Side-chain swaps in a minibinder against a WYL domain-containing protein from Bacteroidota

Target sequence: MKENIFYNRVSSWIRSYRNPEALDWLRRFVDNSNEPANIKAQLYREIDYKETRLRQMPGFTVKGGNTYLADEQGEPRIYATRFGAVCKLAELALKGYDVELEQDGTQYRITLTEPAPVTSMEAAA

Starting binder sequence: NISDSDVRIRVVVFEESGILAFKIKVGDRVRKIAYDYDEKVAVIIGPNGNRELSDEELDRVREELREIKESVSDEKARKLQTALDYLNR

Co-folded model of the target and the binder:
């Protein structure tokens, strides 16, 4: 598992994606690959686990290598005031999310730092 | 009379942004507060909206946390002291 390039790349994508539609794309991407059945089965399990977790979280989206709190369109949510951003930041942090405030000029966004995932090889041991 | 079992506190500090966030539950009363200690602006966060606290309201929060701290376990008192340290910046 750790030495398979395809597995490592797709597993990294699964960890980064916060949009259920992107997970549907990943399932099709795995379906169409020439990978062994055991590799595909493990990736399907990781996708299913991620989908379940996403149903329990506020919407986040990945853009430019960062995970952002998403708006209703699935784009990074932009706050025009620091007041609004700080309120949401605190709300998420007090629920246990590992979030940070990002400022871009007069605009603010909220980023999420994901915990390191538990690998399937560690679970199998 | 406040007992330790009636109090729950959670504290998060965003050092790079200069923000203290804390949630305090005393019995059935829950409050969530964010404090920007660089701008010296405090906000109470609620299900029906968010509101900036006046200086007088923030002083009452400071005093209330000091009072609660004297009635709780060492673990909760340390968390309350952390919140107070940032509230007083």
């Amino acid at each position: 598992m750790k030495e398979n390039i395809f597995y490592n790349r797709v597993s990294s994508w699964i960890r980064s994606y916060r949009n259920p539609e992107a997970l549907d794309w990943l399932r099709r991407f795995v379906d169409n690959s020439n990978e062994p059945a055991n590799i595909k089965a493990q990736l399907y399990r990781e996708i299913d686990y991620k989908e379940t977790r996403l149903r329990q979280m506020p919407g986040f989206t990945v853009k430019g290598g960062n995970t952002y709190l998403a708006d209703e369109q699935g784009e990074p949510r932009i706050y025009a005031t620091r007041f609004g951003a700080v309120c949401k930041l605190a709300e998420l942090a007090l629920k246990g999310y590992d979030v940070e405030l990002e400022q871009d000029g007069t605009q603010y966004r909220i980023t999420l730092t994901e915990p390191a995932p538990v690998t399937s090889m560690e679970a199998a041991a | 009379n406040i007992s330790d079992s009636d109090v729950r506190i959670r504290v998060v500090v965003f050092e790079e942004s200069g923000i203290l966030a804390f949630k305090i539950k005393v019995g059935d009363r829950v409050r969530k507060i964010a404090y920007d200690y660089d701008e010296k602006v405090a906000v109470i966060i609620g299900p029906n909206g968010n509101r900036e606290l006046s200086d007088e309201e923030l002083d009452r929060v400071r005093e209330e946390l000091r009072e609660i701290k004297e009635s709780v376990s060492d673990e909760k008192a340390r968390k309350l002291q952390t919140a107070l340290d940032y509230l007083n910046r």

Every structure and binding outcome here is a computed prediction, and nothing has been measured.

(1) The first round swaps E to K at binder position 16, a loop site with no steady target contact. Predicted binding is better than that of the parent sequence, the best design so far. K16 grazes target E100, and binder S17 now meets target L101. A positive charge probably suits the acidic E100 better than a negative one. K16 is carried forward.

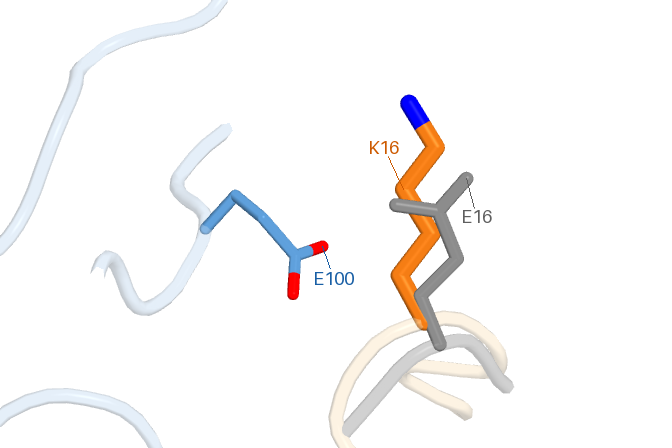
E to K at position 16 beside target E100, with the old side chain gray, the new one orange and target residues blue. Each close-up shows one of several predicted models, with close polar atoms joined by dashes; only those that persist from model to model count as bonds in the text.

(2) Binder I45, in the fourth strand, rests on target C87 and is swapped to R. As a result, much predicted affinity is lost. R45 finds no steady partner, which suggests that a long, charged side chain cannot replace this nonpolar packing.

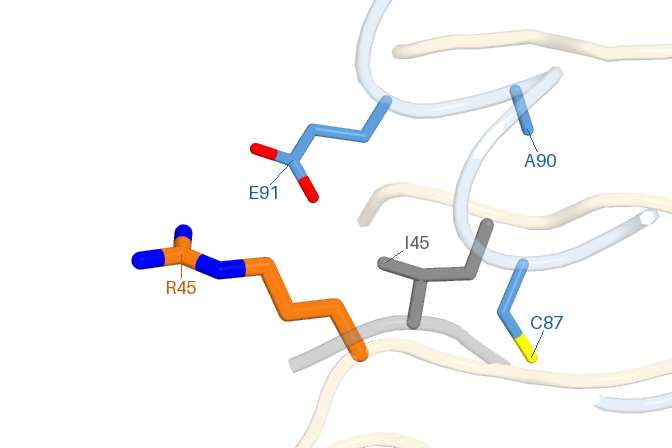
I to R at position 45, with target C87, A90 and E91.

(3) The next swap is I to V at binder position 19, which lies against target V86 from the second strand. Modelled binding holds steady. V19 still reaches V86, so the smaller branched side chain seems sufficient, but the parent sequence keeps I19.

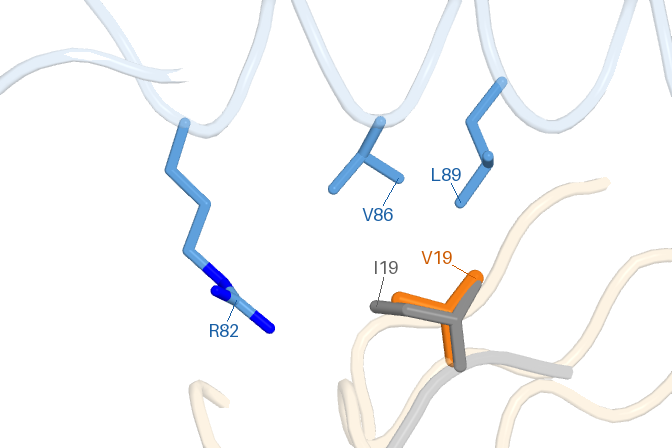
I to V at position 19, with target R82, V86 and L89.

(4) Two swaps fall in the binder's first strand: R to I at position 10, which touches target L94, and F to Y at position 14, which touches target L89, A93, V99 and E100. The pair is a predicted loss for binding. Both positions keep their partners and Y14 adds a hydrogen bond to the V99 backbone, while binder S17 leaves target L101. Burying a hydroxyl may be costly, but neither swap is tested alone.

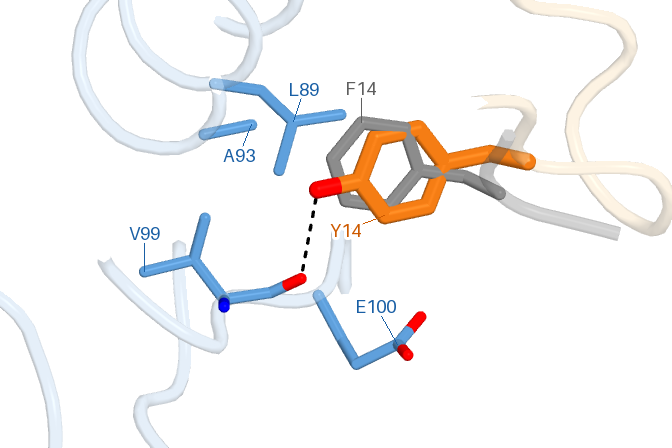
F to Y at position 14, with target L89, A93, V99 and E100.

(5) This round combines K to R at binder position 16, which grazes target E100, with I to K at position 19, which rests on target V86. Computed binding is far worse than that of the parent sequence, and the binder cannot be placed reliably. K19 is the likelier cause, since it puts a charge on a nonpolar contact, whereas R16 preserves an existing charge.

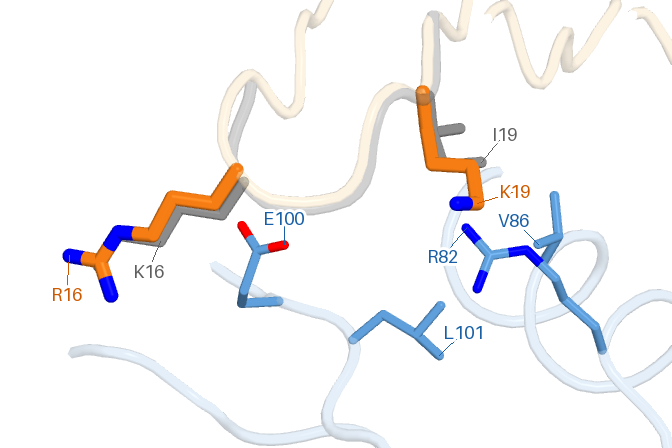
I to K at position 19 and K to R at position 16, laid onto the parent's pose with target R82, V86, E100 and L101.

(6) The swaps are D to V at binder position 38, a loop site without steady contact, and V to I at position 43, in the fourth strand against target F83 and C87. Predicted affinity is gained. I43 additionally reaches target V86, and V38 brushes target R82. Target E91 now packs against binder I45 and hydrogen-bonds with binder N50. Fuller packing against the target helix is a plausible reason, though the credit cannot be divided. Both swaps join the parent sequence.

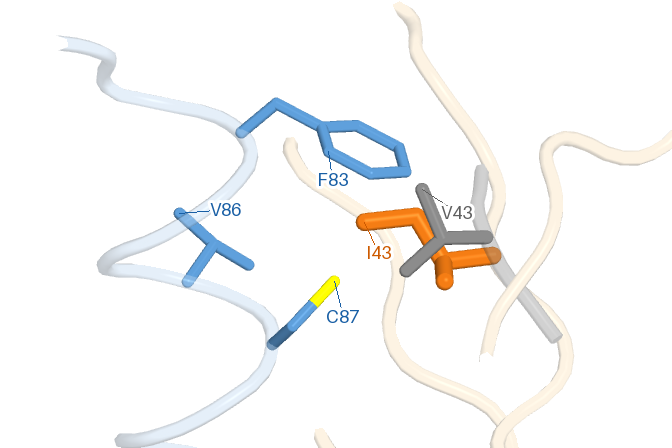
V to I at position 43, with target F83, V86 and C87.

(7) Binder R8, in the first strand, has no lasting target contact and is swapped to S. Modelled binding stays about level. S8 also makes no contact, consistent with a site outside the interface, and R8 is retained.

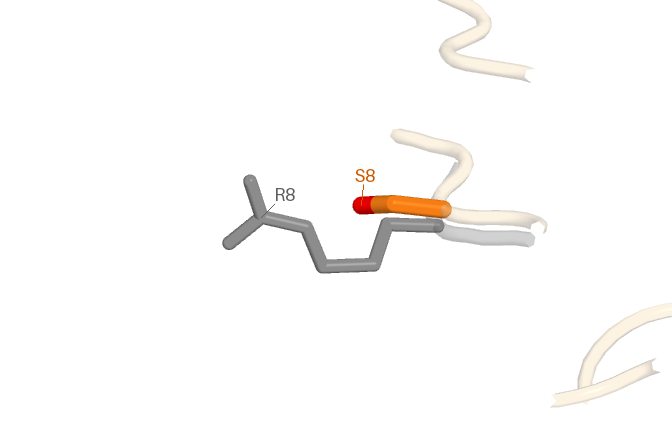
R to S at position 8, with no target residue close enough to draw.

(8) Position 19, the binder's contact with target V86, is swapped from I to R. This is a large predicted loss for binding. R19 still touches V86 but brings its positive charge close to target R82. Binder S17 loses its backbone hydrogen bond to R82, and binder F14 leaves target V99 and E100. New contacts elsewhere, including binder R10 with the target L94 backbone, do not compensate. Charge repulsion is a likely cause and would also fit the earlier K19 result.

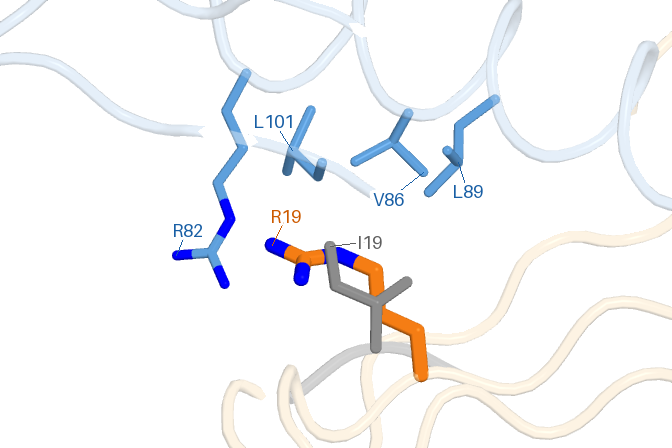
I to R at position 19, with target R82, V86, L89 and L101.

(9) In the binder's third strand, R to V at position 31, which has no steady partner, accompanies K to V at position 32, which lies on target L94. Predicted binding is worse than that of the parent sequence. V31 makes no contact and V32 only skims L94. Binder E52 gains target F83, but binder F14 loses target E100, and binder I45 loses target A90 and E91. Valine may be too short to replace the lysine's hydrocarbon stem, although position 31 could also contribute.

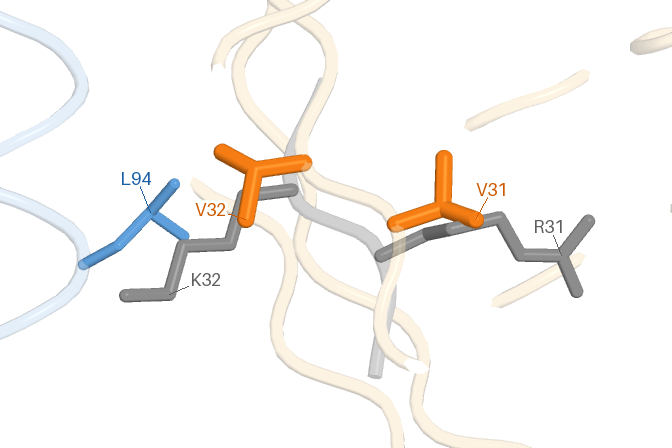
K to V at position 32 and R to V at position 31, with target L94.

(10) Binder S71, a helix residue with no steady target contact, is swapped to K. Computed affinity is essentially neither gained nor lost. K71 likewise engages nothing on the target, and the swap is not kept.

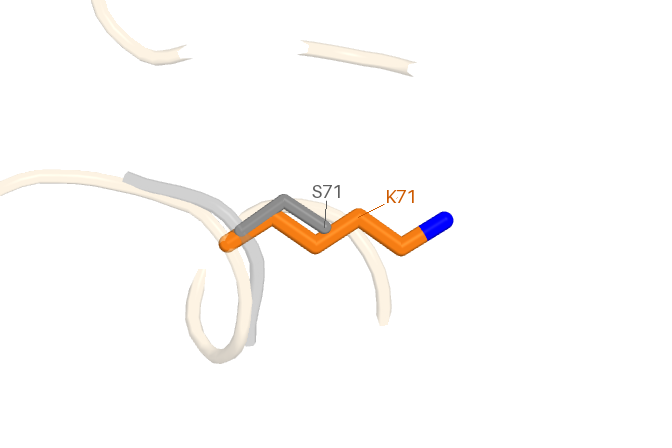
S to K at position 71, with no target residue close enough to draw.

(11) The binder's second strand takes I to V at position 19, against target V86, and K to L at position 23, against target L94. Modelled binding holds roughly steady. V19 touches target V86 and L89, while L23 hardly reaches L94. Valine again appears tolerated, and leucine offers no evident advantage. Neither is adopted.

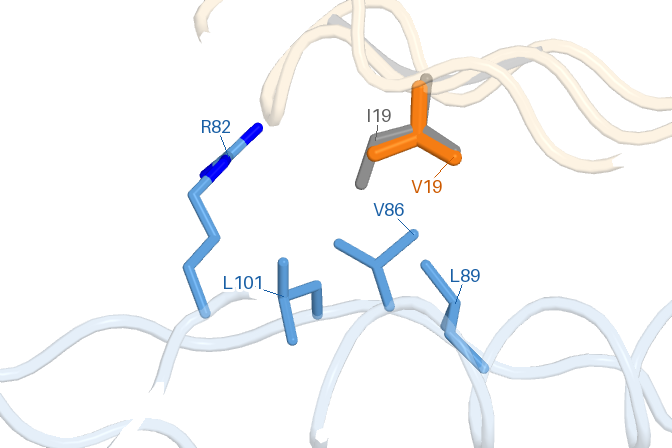
I to V at position 19, with target R82, V86, L89 and L101.

(12) Further along that strand, binder V26 lacks a steady target contact and is swapped to L. The swap is predicted to be binding-neutral. L26 gains no partner, presumably leaving its extra bulk unused, and V26 stays.

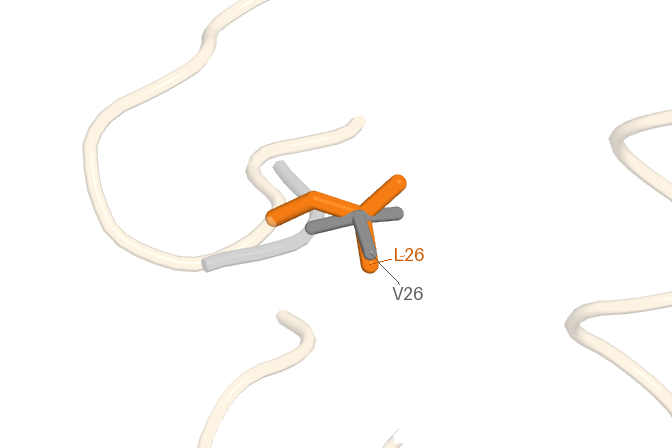
V to L at position 26, with no target residue close enough to draw.

(13) This round swaps V to G at binder position 12, which sits on target A93 from the first strand. Expected binding falls below that of the parent sequence. The A93 contact disappears, and binder F14 loses target E100. Glycine probably leaves a gap and may also loosen the strand.

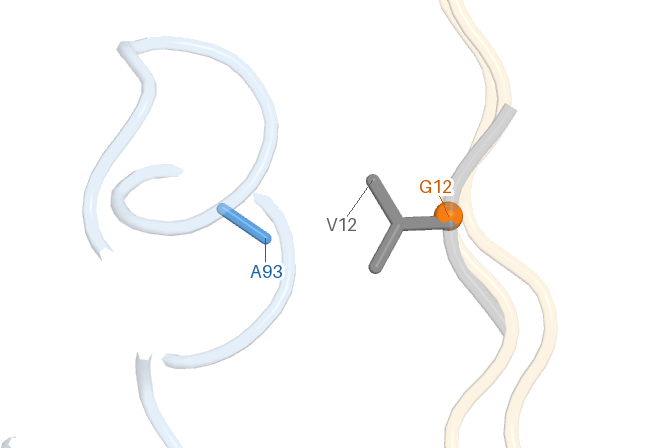
V to G at position 12, with target A93.

(14) Binder V41, in the fourth strand, just grazes target F83 and is swapped to F. Predicted affinity is about unchanged. F41 packs against target F83 and V86, and binder E52 also meets F83. The contacts do not explain why this brings no benefit, and V41 is retained.

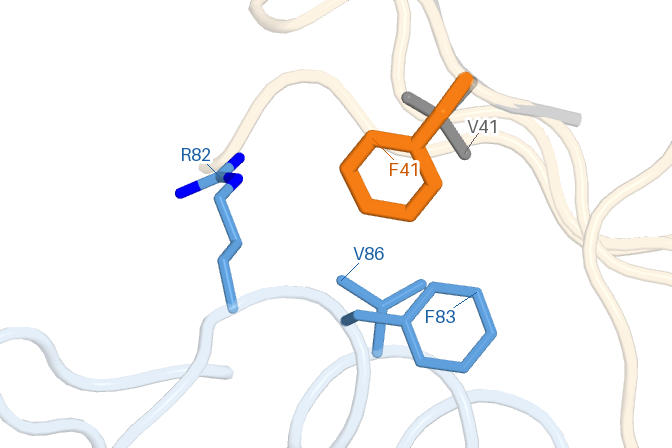
V to F at position 41, with target R82, F83 and V86.

(15) The swaps are D to Y at binder position 36, whose aspartate forms a salt bridge with target R82, and E to F at position 52, which brushes target F83. Modelled binding deteriorates. Y36 lies against target R82 and V86, F52 rests on F83, and binder E39 takes up a salt bridge with R82. However, binder I45 loses target A90 and E91, and binder N50 loses its hydrogen bond to E91. The aromatic packing apparently fails to repay these losses and that of the original salt bridge.

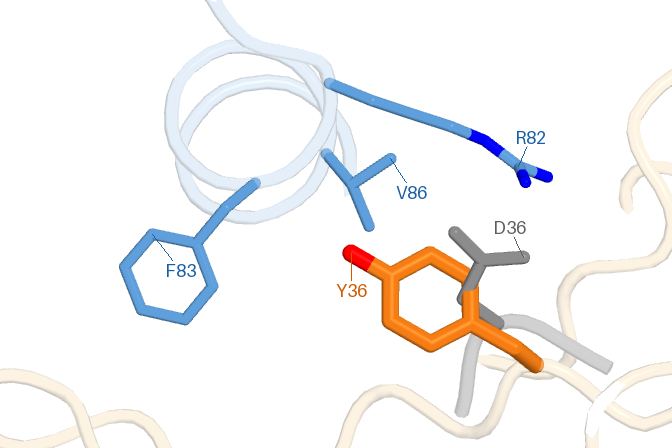
D to Y at position 36, with target R82, F83 and V86.

(16) This round pairs D to A at binder position 36, the salt-bridge partner of target R82, with V to P at position 38, which touches R82 lightly. Together they are a predicted loss for binding. A36 only skims R82, and P38 has no steady contact. Binder E39 again pairs with R82 and the binder Y37 backbone hydrogen-bonds to it, but binder I45 and N50 lose target E91. Both variants lacking D36 thus suggest that E39 is an inadequate substitute, though each carries a second swap.

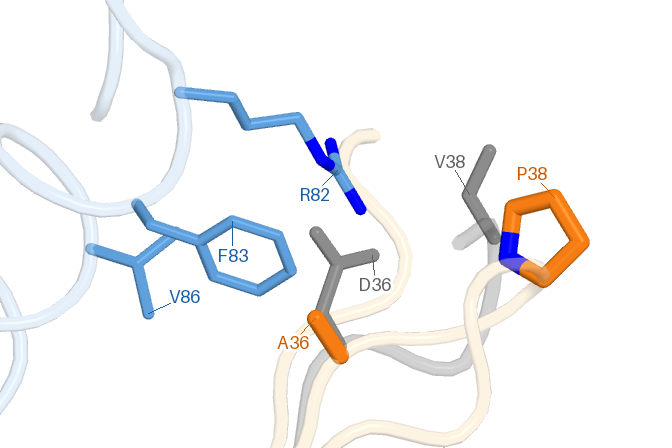
D to A at position 36 and V to P at position 38, with target R82, F83 and V86.

(17) Binder A21, nestled against target A90 and L94 in the second strand, is swapped to P. Predicted binding is far worse than that of the parent sequence, and no dependable bound arrangement emerges. Proline lacks the backbone NH used in strand pairing, so it probably distorts the sheet that faces the target.

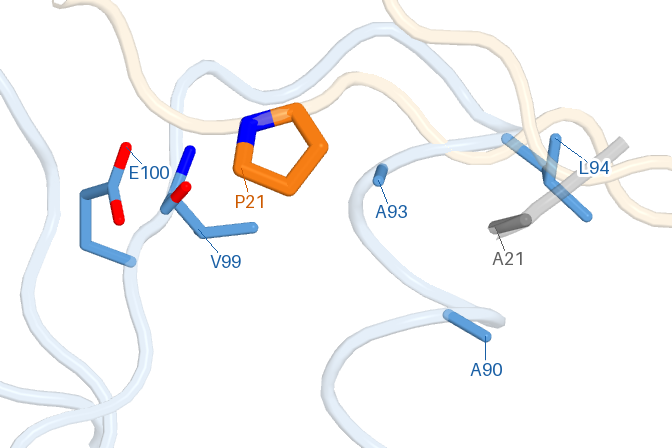
A to P at position 21, laid onto the parent's pose with target A90, A93, L94, V99 and E100.

The best design comes from round 6 and carries K16, V38 and I43. It has a confidently modelled interface and is predicted to bind better than the starting binder.

Final binder sequence: NISDSDVRIRVVVFEKSGILAFKIKVGDRVRKIAYDYVEKVAIIIGPNGNRELSDEELDRVREELREIKESVSDEKARKLQTALDYLNR

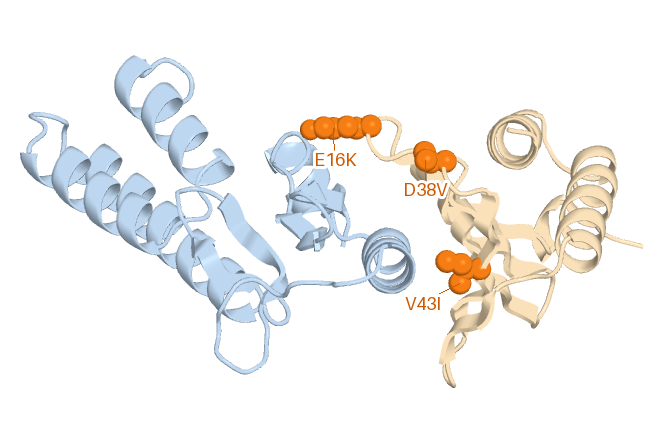
The whole final complex, with the target pale blue, the binder pale orange and side chains that differ from the start as orange spheres.

Against this target, the predictions favor a sheet that lays nonpolar side chains along the helix from target R82 to L94. On the binder, that means I or V at position 19 for target V86, I43 for F83, V86 and C87, and I45 for A90 and E91. Binder V12 covers target A93, the small A21 fits against A90 and L94, and F14 spans L89, A93, V99 and E100.

Polar residues complete the favored interface. Binder D36 and the S17 backbone hold target R82, binder N50 hydrogen-bonds with target E91, and lysine is preferred to glutamate at binder position 16, near target E100. The long binder side chains R10, K23 and K32 border target L94, where shorter nonpolar replacements bring no predicted gain.

The predictions argue most strongly against positive charge at binder positions 19 and 45 and proline at 21. They also disfavor glycine at 12 and, less certainly, the removal of D36. Extra bulk at 41 and the swaps tried at 8, 26 and 71 make little predicted difference.